# Designing a nanobody against a UBP-type domain-containing protein

The target, a UBP-type domain-containing protein: MKSCSHLETITEPKPNTKGCEECLKMGDSWVHLRLCEECGHVGCCDDSKNKHATKHFHHTKHPIMRSLEPGETWGWCYVDEVMLDFS

The starting nanobody, numbered sequentially along its chain: QVQLVESGGALVQPGGSLRLSCAASGFTSSFIRARWYRQAPGKEREWVAGILVRTGSTSYEDSVEGRFTISRDDARNTVYLQMNSLKPEDTAVYYCTKLGVNYDDNIIRYYWGQGTQVTVSS

Backbone model:
Amino acid sequence: MKSCSHLETITEPKPNTKGCEECLKMGDSWVHLRLCEECGHVGCCDDSKNKHATKHFHHTKHPIMRSLEPGETWGWCYVDEVMLDFS
Amino acid sequence: QVQLVESGGALVQPGGSLRLSCAASGFTSSFIRARWYRQAPGKEREWVAGILVRTGSTSYEDSVEGRFTISRDDARNTVYLQMNSLKPEDTAVYYCTKLGVNYDDNIIRYYWGQGTQVTVSS
Repeated sequence: MKSCSHLETITEPKPNTKGCEECLKMGDSWVHLRLCEECGHVGCCDDSKNKHATKHFHHTKHPIMRSLEPGETWGWCYVDEVMLDFS
Repeated sequence: QVQLVESGGALVQPGGSLRLSCAASGFTSSFIRARWYRQAPGKEREWVAGILVRTGSTSYEDSVEGRFTISRDDARNTVYLQMNSLKPEDTAVYYCTKLGVNYDDNIIRYYWGQGTQVTVSS
């Protein structure tokens, strides 16, 4: 199994917003939410029109996000391209 | 299996000091952060202090900032909470927690100790 080399960037931040930060400002919608584990940015997932979580990675290079959906414990490292589990 | 054991809790007079220790054993992966929480009788558990292992960055709850200091000793795999200028409102059971990782499975795990009692009273 491929190791993630960025696990030490996790800070367990408080989510900055209760929805996709960018979508809220522009009045648009999202499918699911993702939390940036370095800074607390909340962005919409890649099934969403705007894909703000992935855009956030491209702008900041913050490597790790986790799902904010109820009952989901998975995360993703964009840099290492591996799944994580926040159990 | 990882075990966290807190120690150093005692009865102390107001204005006094205590140093709590949190030792970990059986740990085969890196801790990425440690925190102290406390719970007074009849109250909810509250966060007190935290430290990020990689950067050494520390953070504190407002009511303890300037009085409490979190630190670590990597050689002993131990985290400390130095508590100065203690007040009766600091009376609580103090819990150490660590966020650990296992690079073999990329699972982020939460560990808790059993707690140590701190009593601040005349």

All structures and binding outcomes here are computed predictions, not measurements.

## CDR3 and the target's C-terminal strand

Design 1 carries N106I and I107L. Binder N106 hydrogen-bonds to the backbone of target K2, C4 and D85 and rests on L84, while binder I107 grazes target D85 and S87. Is predicted binding gained or reduced?

Result: Reduced. The complex cannot be modeled with confidence. Isoleucine lacks the amide that reached the target's N-terminus, a plausible cause, though I107L may contribute.

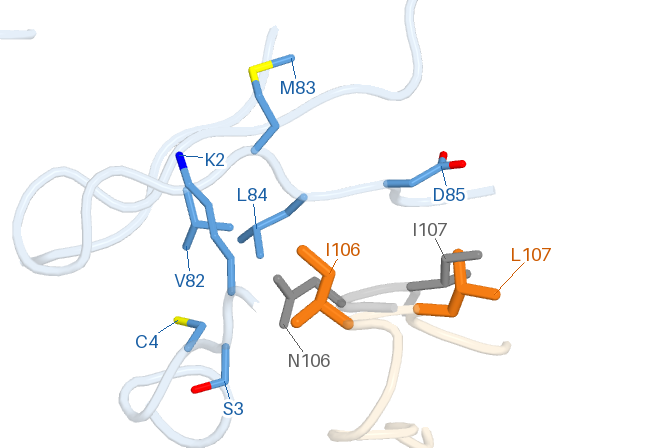
N106I and I107L near target K2, C4, L84 and D85, with old side chains gray, new ones orange and target residues blue. Dashes in these pictures mark polar contacts in a single prediction; some don't hold up in repeat predictions, and the text doesn't count them.

Design 2 combines L52Q and R54L in CDR2 with I108R. Binder L52 touches target T11, and binder R54 touches target E8. Binder I108 sits against target I10 and F86, its backbone paired with target D85 and S87. Claim: this variant and the starting design are predicted to bind about equally. True or false?

Result: False; the variant is predicted to bind worse. No reliable placement emerges. A charge beside two hydrophobic target residues is probably costly, but the CDR2 mutations could also matter.

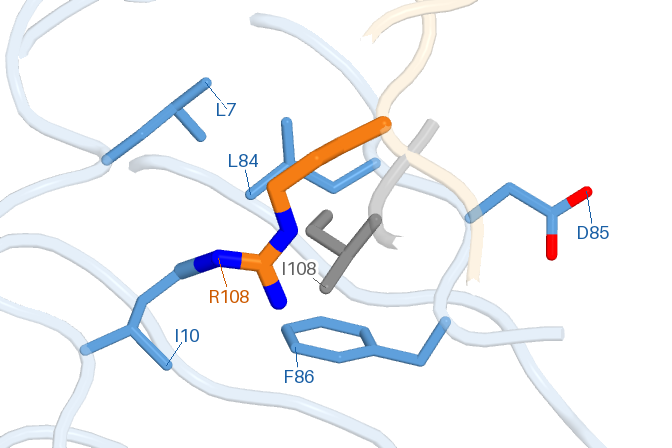
I108R near target I10, L84 and F86.

Design 3 pairs D104P with I108V. Binder D104 only brushes target M1, while binder I108 contacts target I10 and F86. What happens to predicted binding?

Result: It likely goes down, and the binder's position becomes uncertain. Proline may restrict the loop's shape, and valine may be too short for the hydrophobic patch.

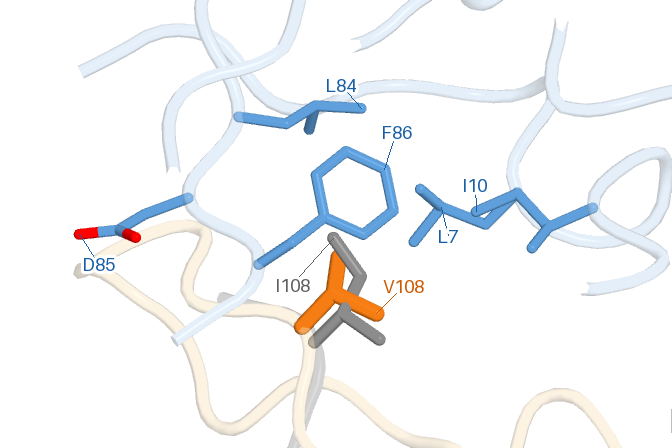
I108V near target I10, L84 and F86.

## CDR1 and CDR3 along the target's N-terminal region

Design 4 introduces R35K and I107T. Binder R35, in CDR1, lies against target E12 and forms a salt bridge with it; binder I107 skims target D85 and S87. Do these mutations affect predicted binding?

Result: They seem to: predicted binding improves, and this becomes the working design. K35 only grazes target E12, and T107 keeps the same light contacts. Binder R33 gains a hydrogen bond to the target T11 backbone, and binder R109 meets target S87, though two packing contacts disappear elsewhere. Lysine may let its neighbors settle, or threonine may suit a lightly engaged position.

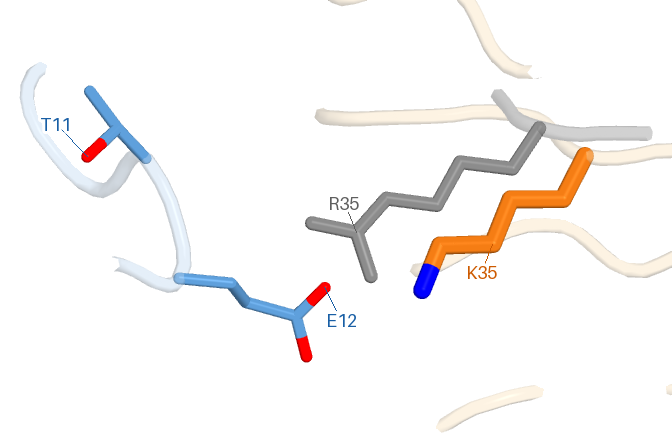
R35K beside target T11 and E12.

Design 5 applies I32V, K35R and I108L to the working design. Binder I32 rests on target I10, binder K35 brushes target E12, and binder I108 meets target I10 and F86. Is predicted binding gained or reduced?

Result: Reduced. V32 shifts to target E8, R35 regains its salt bridge, and L108 keeps isoleucine's partners. The recently acquired contacts of binder R33 and R109 vanish, which may outweigh the restored bridge.

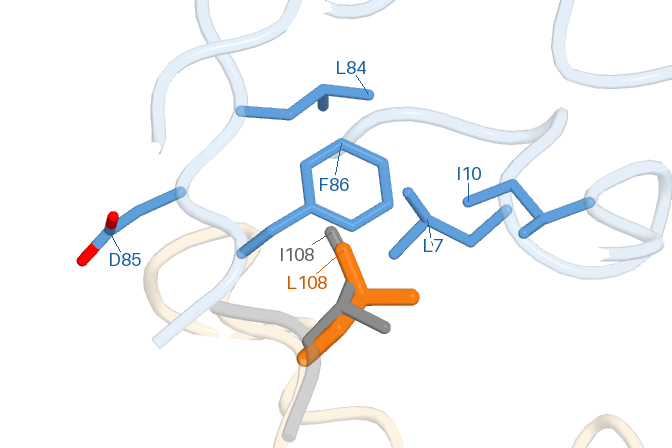
I108L near target L7, I10 and F86.

Design 6 carries D105E and N106W. Binder D105 grazes target M1, and the side chain of binder N106 hydrogen-bonds to the backbone of target K2 and C4. Claim: this variant and the working design bind about equally in the prediction. True or false?

Result: False; the variant is expected to bind worse. E105 has no lasting contact. W106 spreads over target K2, S3, C4, V82 and L84 and keeps the backbone pairing with D85, but loses asparagine's side-chain hydrogen bonds. Extra surface apparently cannot replace well-placed polar contacts.

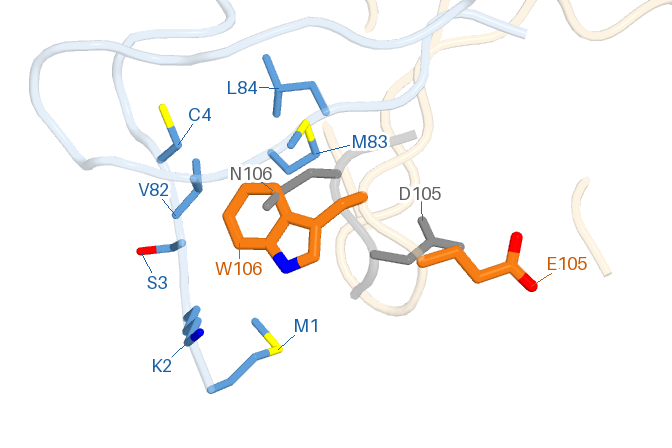
N106W and D105E near target M1, K2, C4 and L84.

Design 7 makes S30Y and I32V in CDR1. Binder S30 has no consistent partner, and binder I32 leans on target I10. What happens to predicted binding?

Result: It likely goes up, and both mutations enter the working design. Y30 lies against target E8, V32 lightly touches target L7, E8 and I10, and binder N106 adds packing with target C4. The new aromatic contact or the smaller residue at 32 could be responsible.

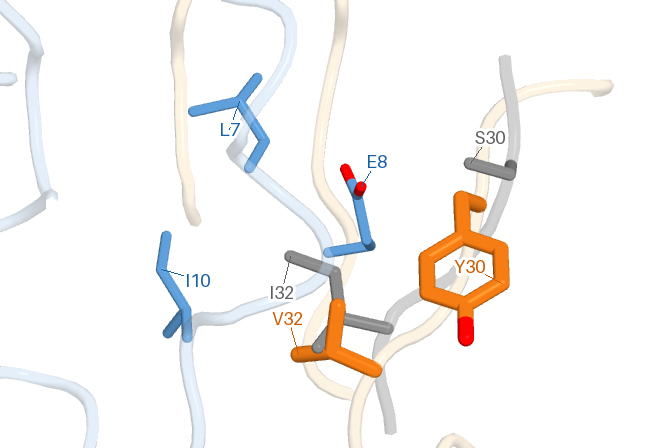
I32V and S30Y near target L7, E8 and I10.

Design 8 combines D105Y with I108L. Binder D105 skims target M1, and binder I108 sits against target I10 and F86. Does this pair affect predicted binding?

Result: It seems to: predicted binding weakens. Both new residues keep the old partners, so the contacts do not explain the loss.

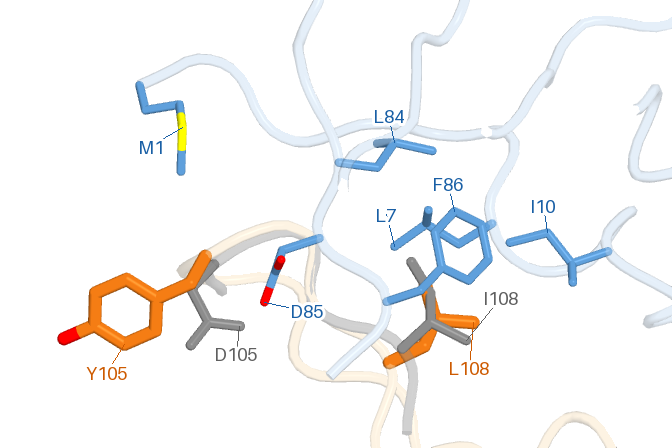
I108L and D105Y near target M1, I10 and F86.

Design 9 makes K35R and I108L. In the working design, binder K35 now forms a salt bridge with target E12, and binder I108 still meets target I10 and F86. Is modeled binding gained or reduced?

Result: Reduced. R35 keeps the bridge and adds hydrogen bonds to the backbone of target T11 and E12, while L108 retains the old contacts. Binder R54 and Y110 gain contacts, but binder R33 loses its bond to target T11 and binder Y30 leaves target E8. Arginine may displace its neighbors, or leucine's branching may fit less well.

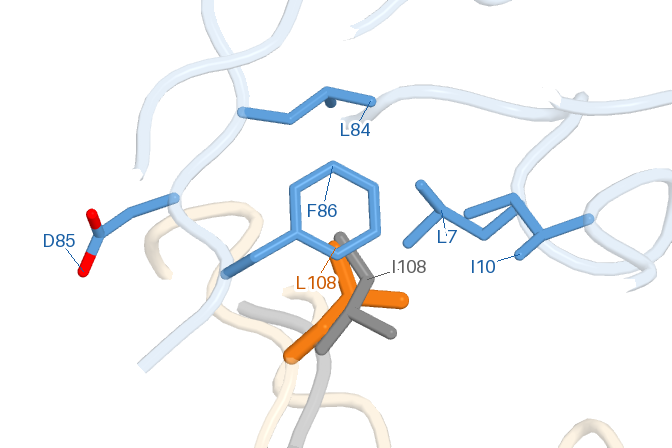
I108L beside target I10, D85 and F86.

Design 10 introduces N102D and Y103E. Binder N102 brushes target L7. Binder Y103 rests on that leucine, hydrogen-bonds to target E8 and makes a backbone hydrogen bond with target S3. Claim: predicted binding is about equal to that of the working design. True or false?

Result: False; the variant is predicted to bind far worse. Neither new residue holds a contact with the target. Two carboxylates probably suit this helix poorly, since target L7 is hydrophobic and target E8 is already negative.

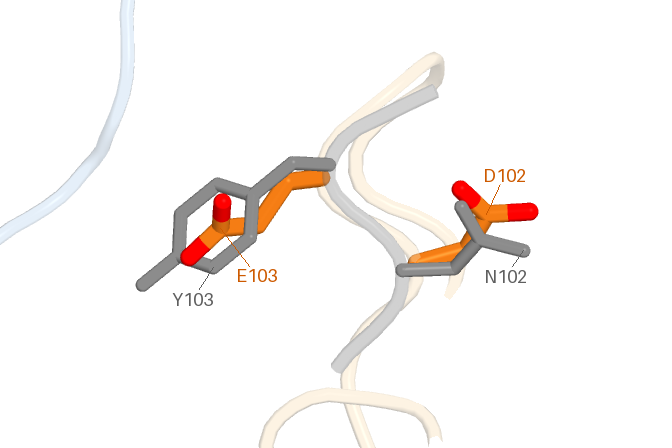
Y103E and N102D, with the old binder laid onto the new pose.

Design 11 carries R33E and R109S. Binder R33 hydrogen-bonds to the target T11 backbone, and binder R109 now only grazes target S87. What happens to predicted binding?

Result: It likely drops sharply, and no dependable complex emerges. Glutamate near target E12 may be repelled, although the effect of R109S cannot be separated out.

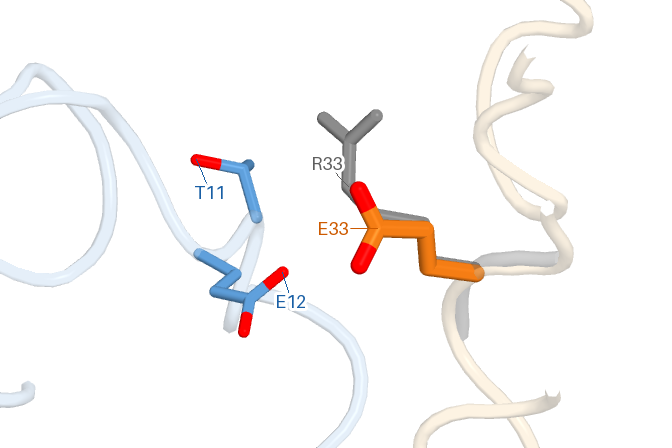
R33E near target T11 and E12, with the variant laid onto the earlier design's pose.

Design 12 makes Y103V and I108A. Binder Y103 engages target S3, L7 and E8, while binder I108 spans target I10 and F86. Do these mutations affect predicted binding?

Result: They seem to: predicted binding weakens greatly. V103 keeps target S3 and L7 but loses the bond to E8. A108 keeps its backbone pairing and target F86 but no longer reaches I10. Binder Y110 also loses its hydrogen bond to target E12. The shorter side chains probably leave the interface underfilled.

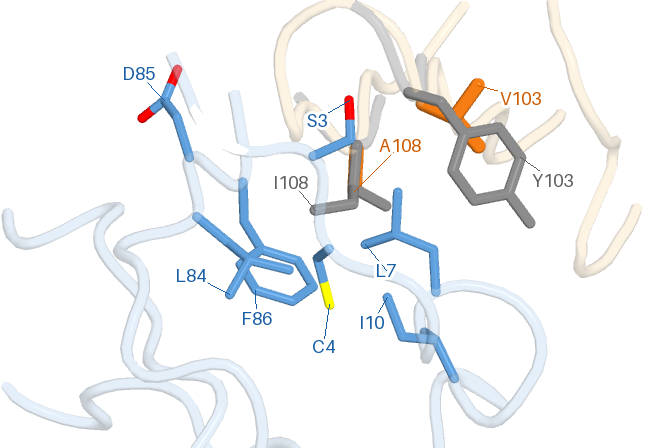
I108A and Y103V near target S3, L7, I10 and F86.

## The target loop around T11 and E12

Design 13 combines Y30S, R33A and L52A. Binder Y30 lies on target E8, binder R33 bonds to the target T11 backbone, and binder L52 rests on that same threonine. Is predicted binding gained or reduced?

Result: Gained, by a large margin, and all three mutations join the working design. S30 has no stable contact, A33 sits against target E12, and A52 still reaches target T11. Binder V32, K35 and framework W47 gain packing with target I10, E12 and K14, respectively. Smaller side chains may let the target loop lie closer, though no single mutation can take the credit.

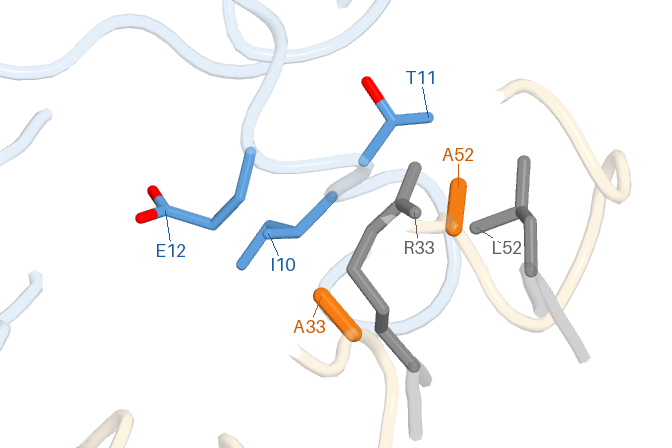
R33A and L52A near target I10, T11 and E12.

Design 14 carries V32I and K35R. Binder V32 touches target I10, and binder K35 lies along target E12 in a salt bridge. Claim: this variant and the working design are expected to bind about equally. True or false?

Result: False; predicted binding is far worse. Both residues keep their partners, and R35 adds a bond to the target E12 backbone, but binder A33 loses its packing there. The added bulk may disturb a close fit.

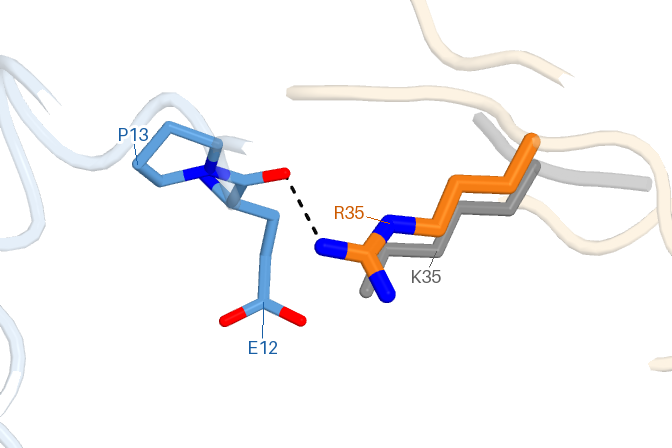
K35R beside target E12 and P13.

Design 15 makes R54N and Y110V. Binder R54 bonds to the target E8 backbone, touches target T9 and forms a salt bridge with target E38. Binder Y110 hydrogen-bonds to target E12 and R66 and rests on target F86 and S87. What happens to predicted binding?

Result: It likely falls steeply. N54 is left resting on target E8 and V110 on target E12, while nearby contacts rearrange. Losing the salt bridge and hydrogen bonds of two long side chains is the probable cause.

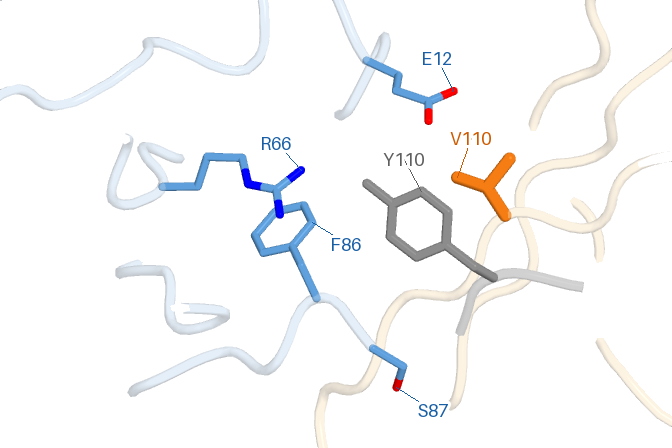
Y110V near target E12, R66, F86 and S87.

## The strand pairing and its neighbors

Design 16 introduces I108K and R109Q. Binder I108 lies against target I10 and F86, and binder R109 skims target S87. Do these mutations affect modeled binding?

Result: They seem to: modeled binding weakens greatly, and the binder cannot be placed reliably. As with arginine at 108, a charge probably clashes with the hydrophobic character of this patch, though R109Q may contribute.

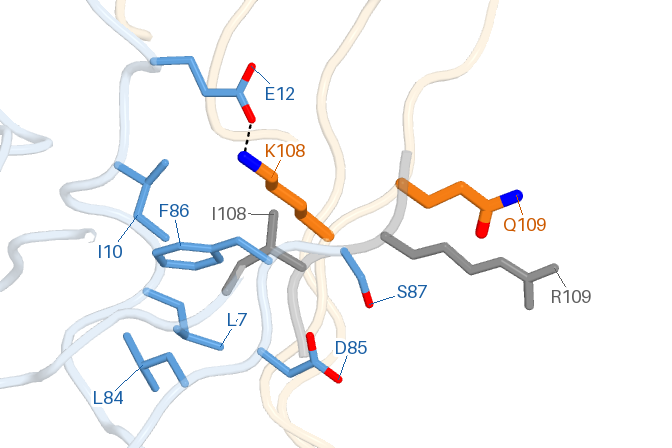
I108K and R109Q near target I10, F86 and S87.

Design 17 pairs K35R with I108V. Binder K35 makes its salt bridge with target E12, and binder I108 contacts target I10 and F86. Is predicted binding gained or reduced?

Result: Greatly reduced. V108 keeps its backbone pairing and target F86 but falls short of I10. R35 again adds a bond to the target E12 backbone while binder A33 loses its packing there. Too little bulk at one position and too much at the other may both count.

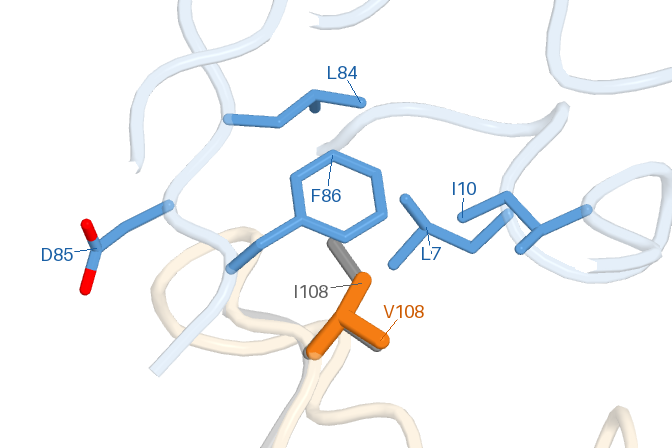
I108V beside target L7, I10 and F86.

Design 18 combines A33K, V101Y and T107N. Binder A33 rests on target E12, binder V101 meets target L7, and binder T107 brushes target D85. Claim: this variant about matches the working design in predicted binding. True or false?

Result: False; it is predicted to bind far worse. K33 bonds to target T11 and forms a salt bridge with E12, Y101 adds a bond to target C4, and N107 bonds to target D85 and S87. Yet binder K35, W47 and A52 lose packing along the target loop, suggesting that the close fit matters more than these added polar contacts.

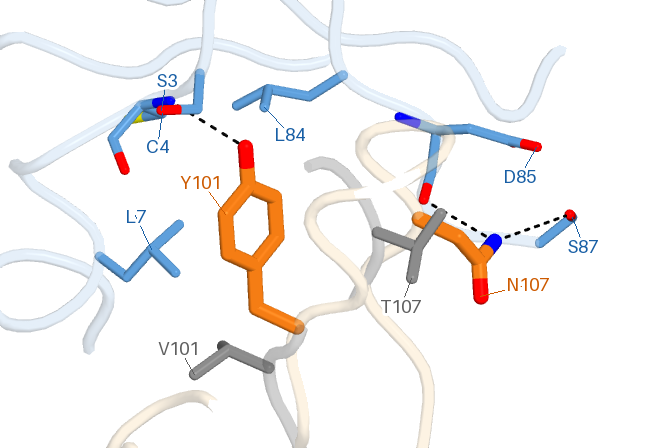
V101Y and T107N near target C4, L7, D85 and S87.

Design 19 makes I108M and R109S. Binder I108 touches target I10 and F86, and binder R109 grazes target S87. What happens to predicted binding?

Result: It likely goes down sharply. M108 keeps the old partners and adds packing with target L7, L84 and D85, but binder Y110 no longer rests on target F86 and S87. Flexible methionine may spread at its neighbor's expense, and R109S may share the blame.

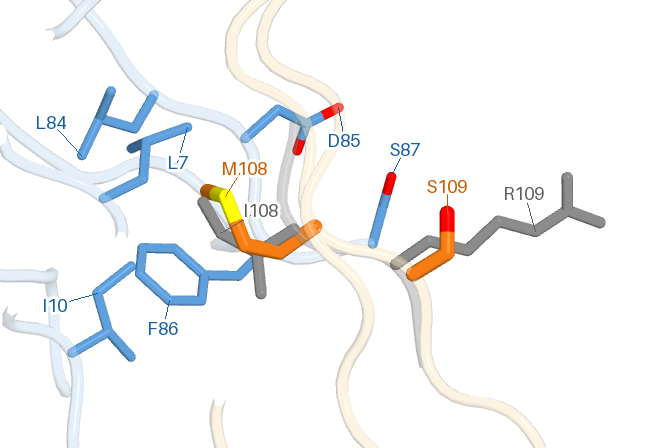
I108M and R109S near target I10, L84, F86 and S87.

## The whole interface

Design 13 is the best overall and is predicted to bind far better than the start, with a confidently modeled interface. It carries I32V, R33A, R35K, L52A and I107T.

Its sequence: QVQLVESGGALVQPGGSLRLSCAASGFTSSFVAAKWYRQAPGKEREWVAGIAVRTGSTSYEDSVEGRFTISRDDARNTVYLQMNSLKPEDTAVYYCTKLGVNYDDNTIRYYWGQGTQVTVSS

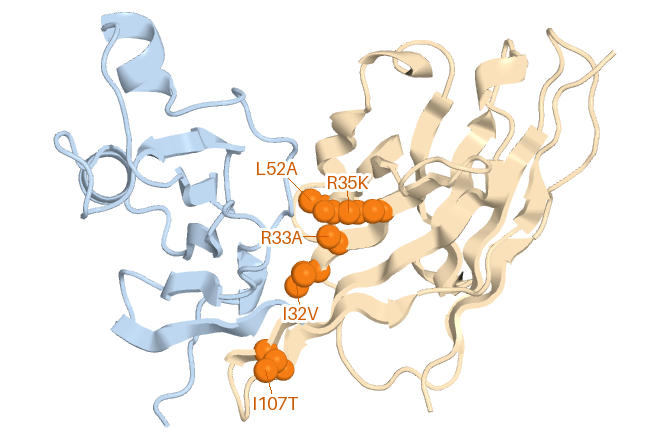
The final complex, with the target pale blue, the binder pale orange and side chains that differ from the start as orange spheres.

The predictions favor a CDR3 whose backbone pairs with target D85 and S87, with isoleucine at 108 against target I10 and F86. They favor asparagine at 106 for bonding to the target's N-terminal backbone, and tyrosines at 103 and 110 that combine packing with hydrogen bonds. Along target I10 to K14, they prefer compact binder residues (V32, A33 and A52), with lysine at 35 facing target E12. Nearby, arginine at 54 reaches target E38.

Because mutations always come in groups, each preference is an inference. The predictions argue against acidic residues at binder 33, 102 and 103, arginine at 35, and hydrophobic replacements at 106. Every design that replaces I108 fares worse, even with a similar side chain. They also discourage adding bulk for extra contacts where it disturbs the fit around target T11 and E12.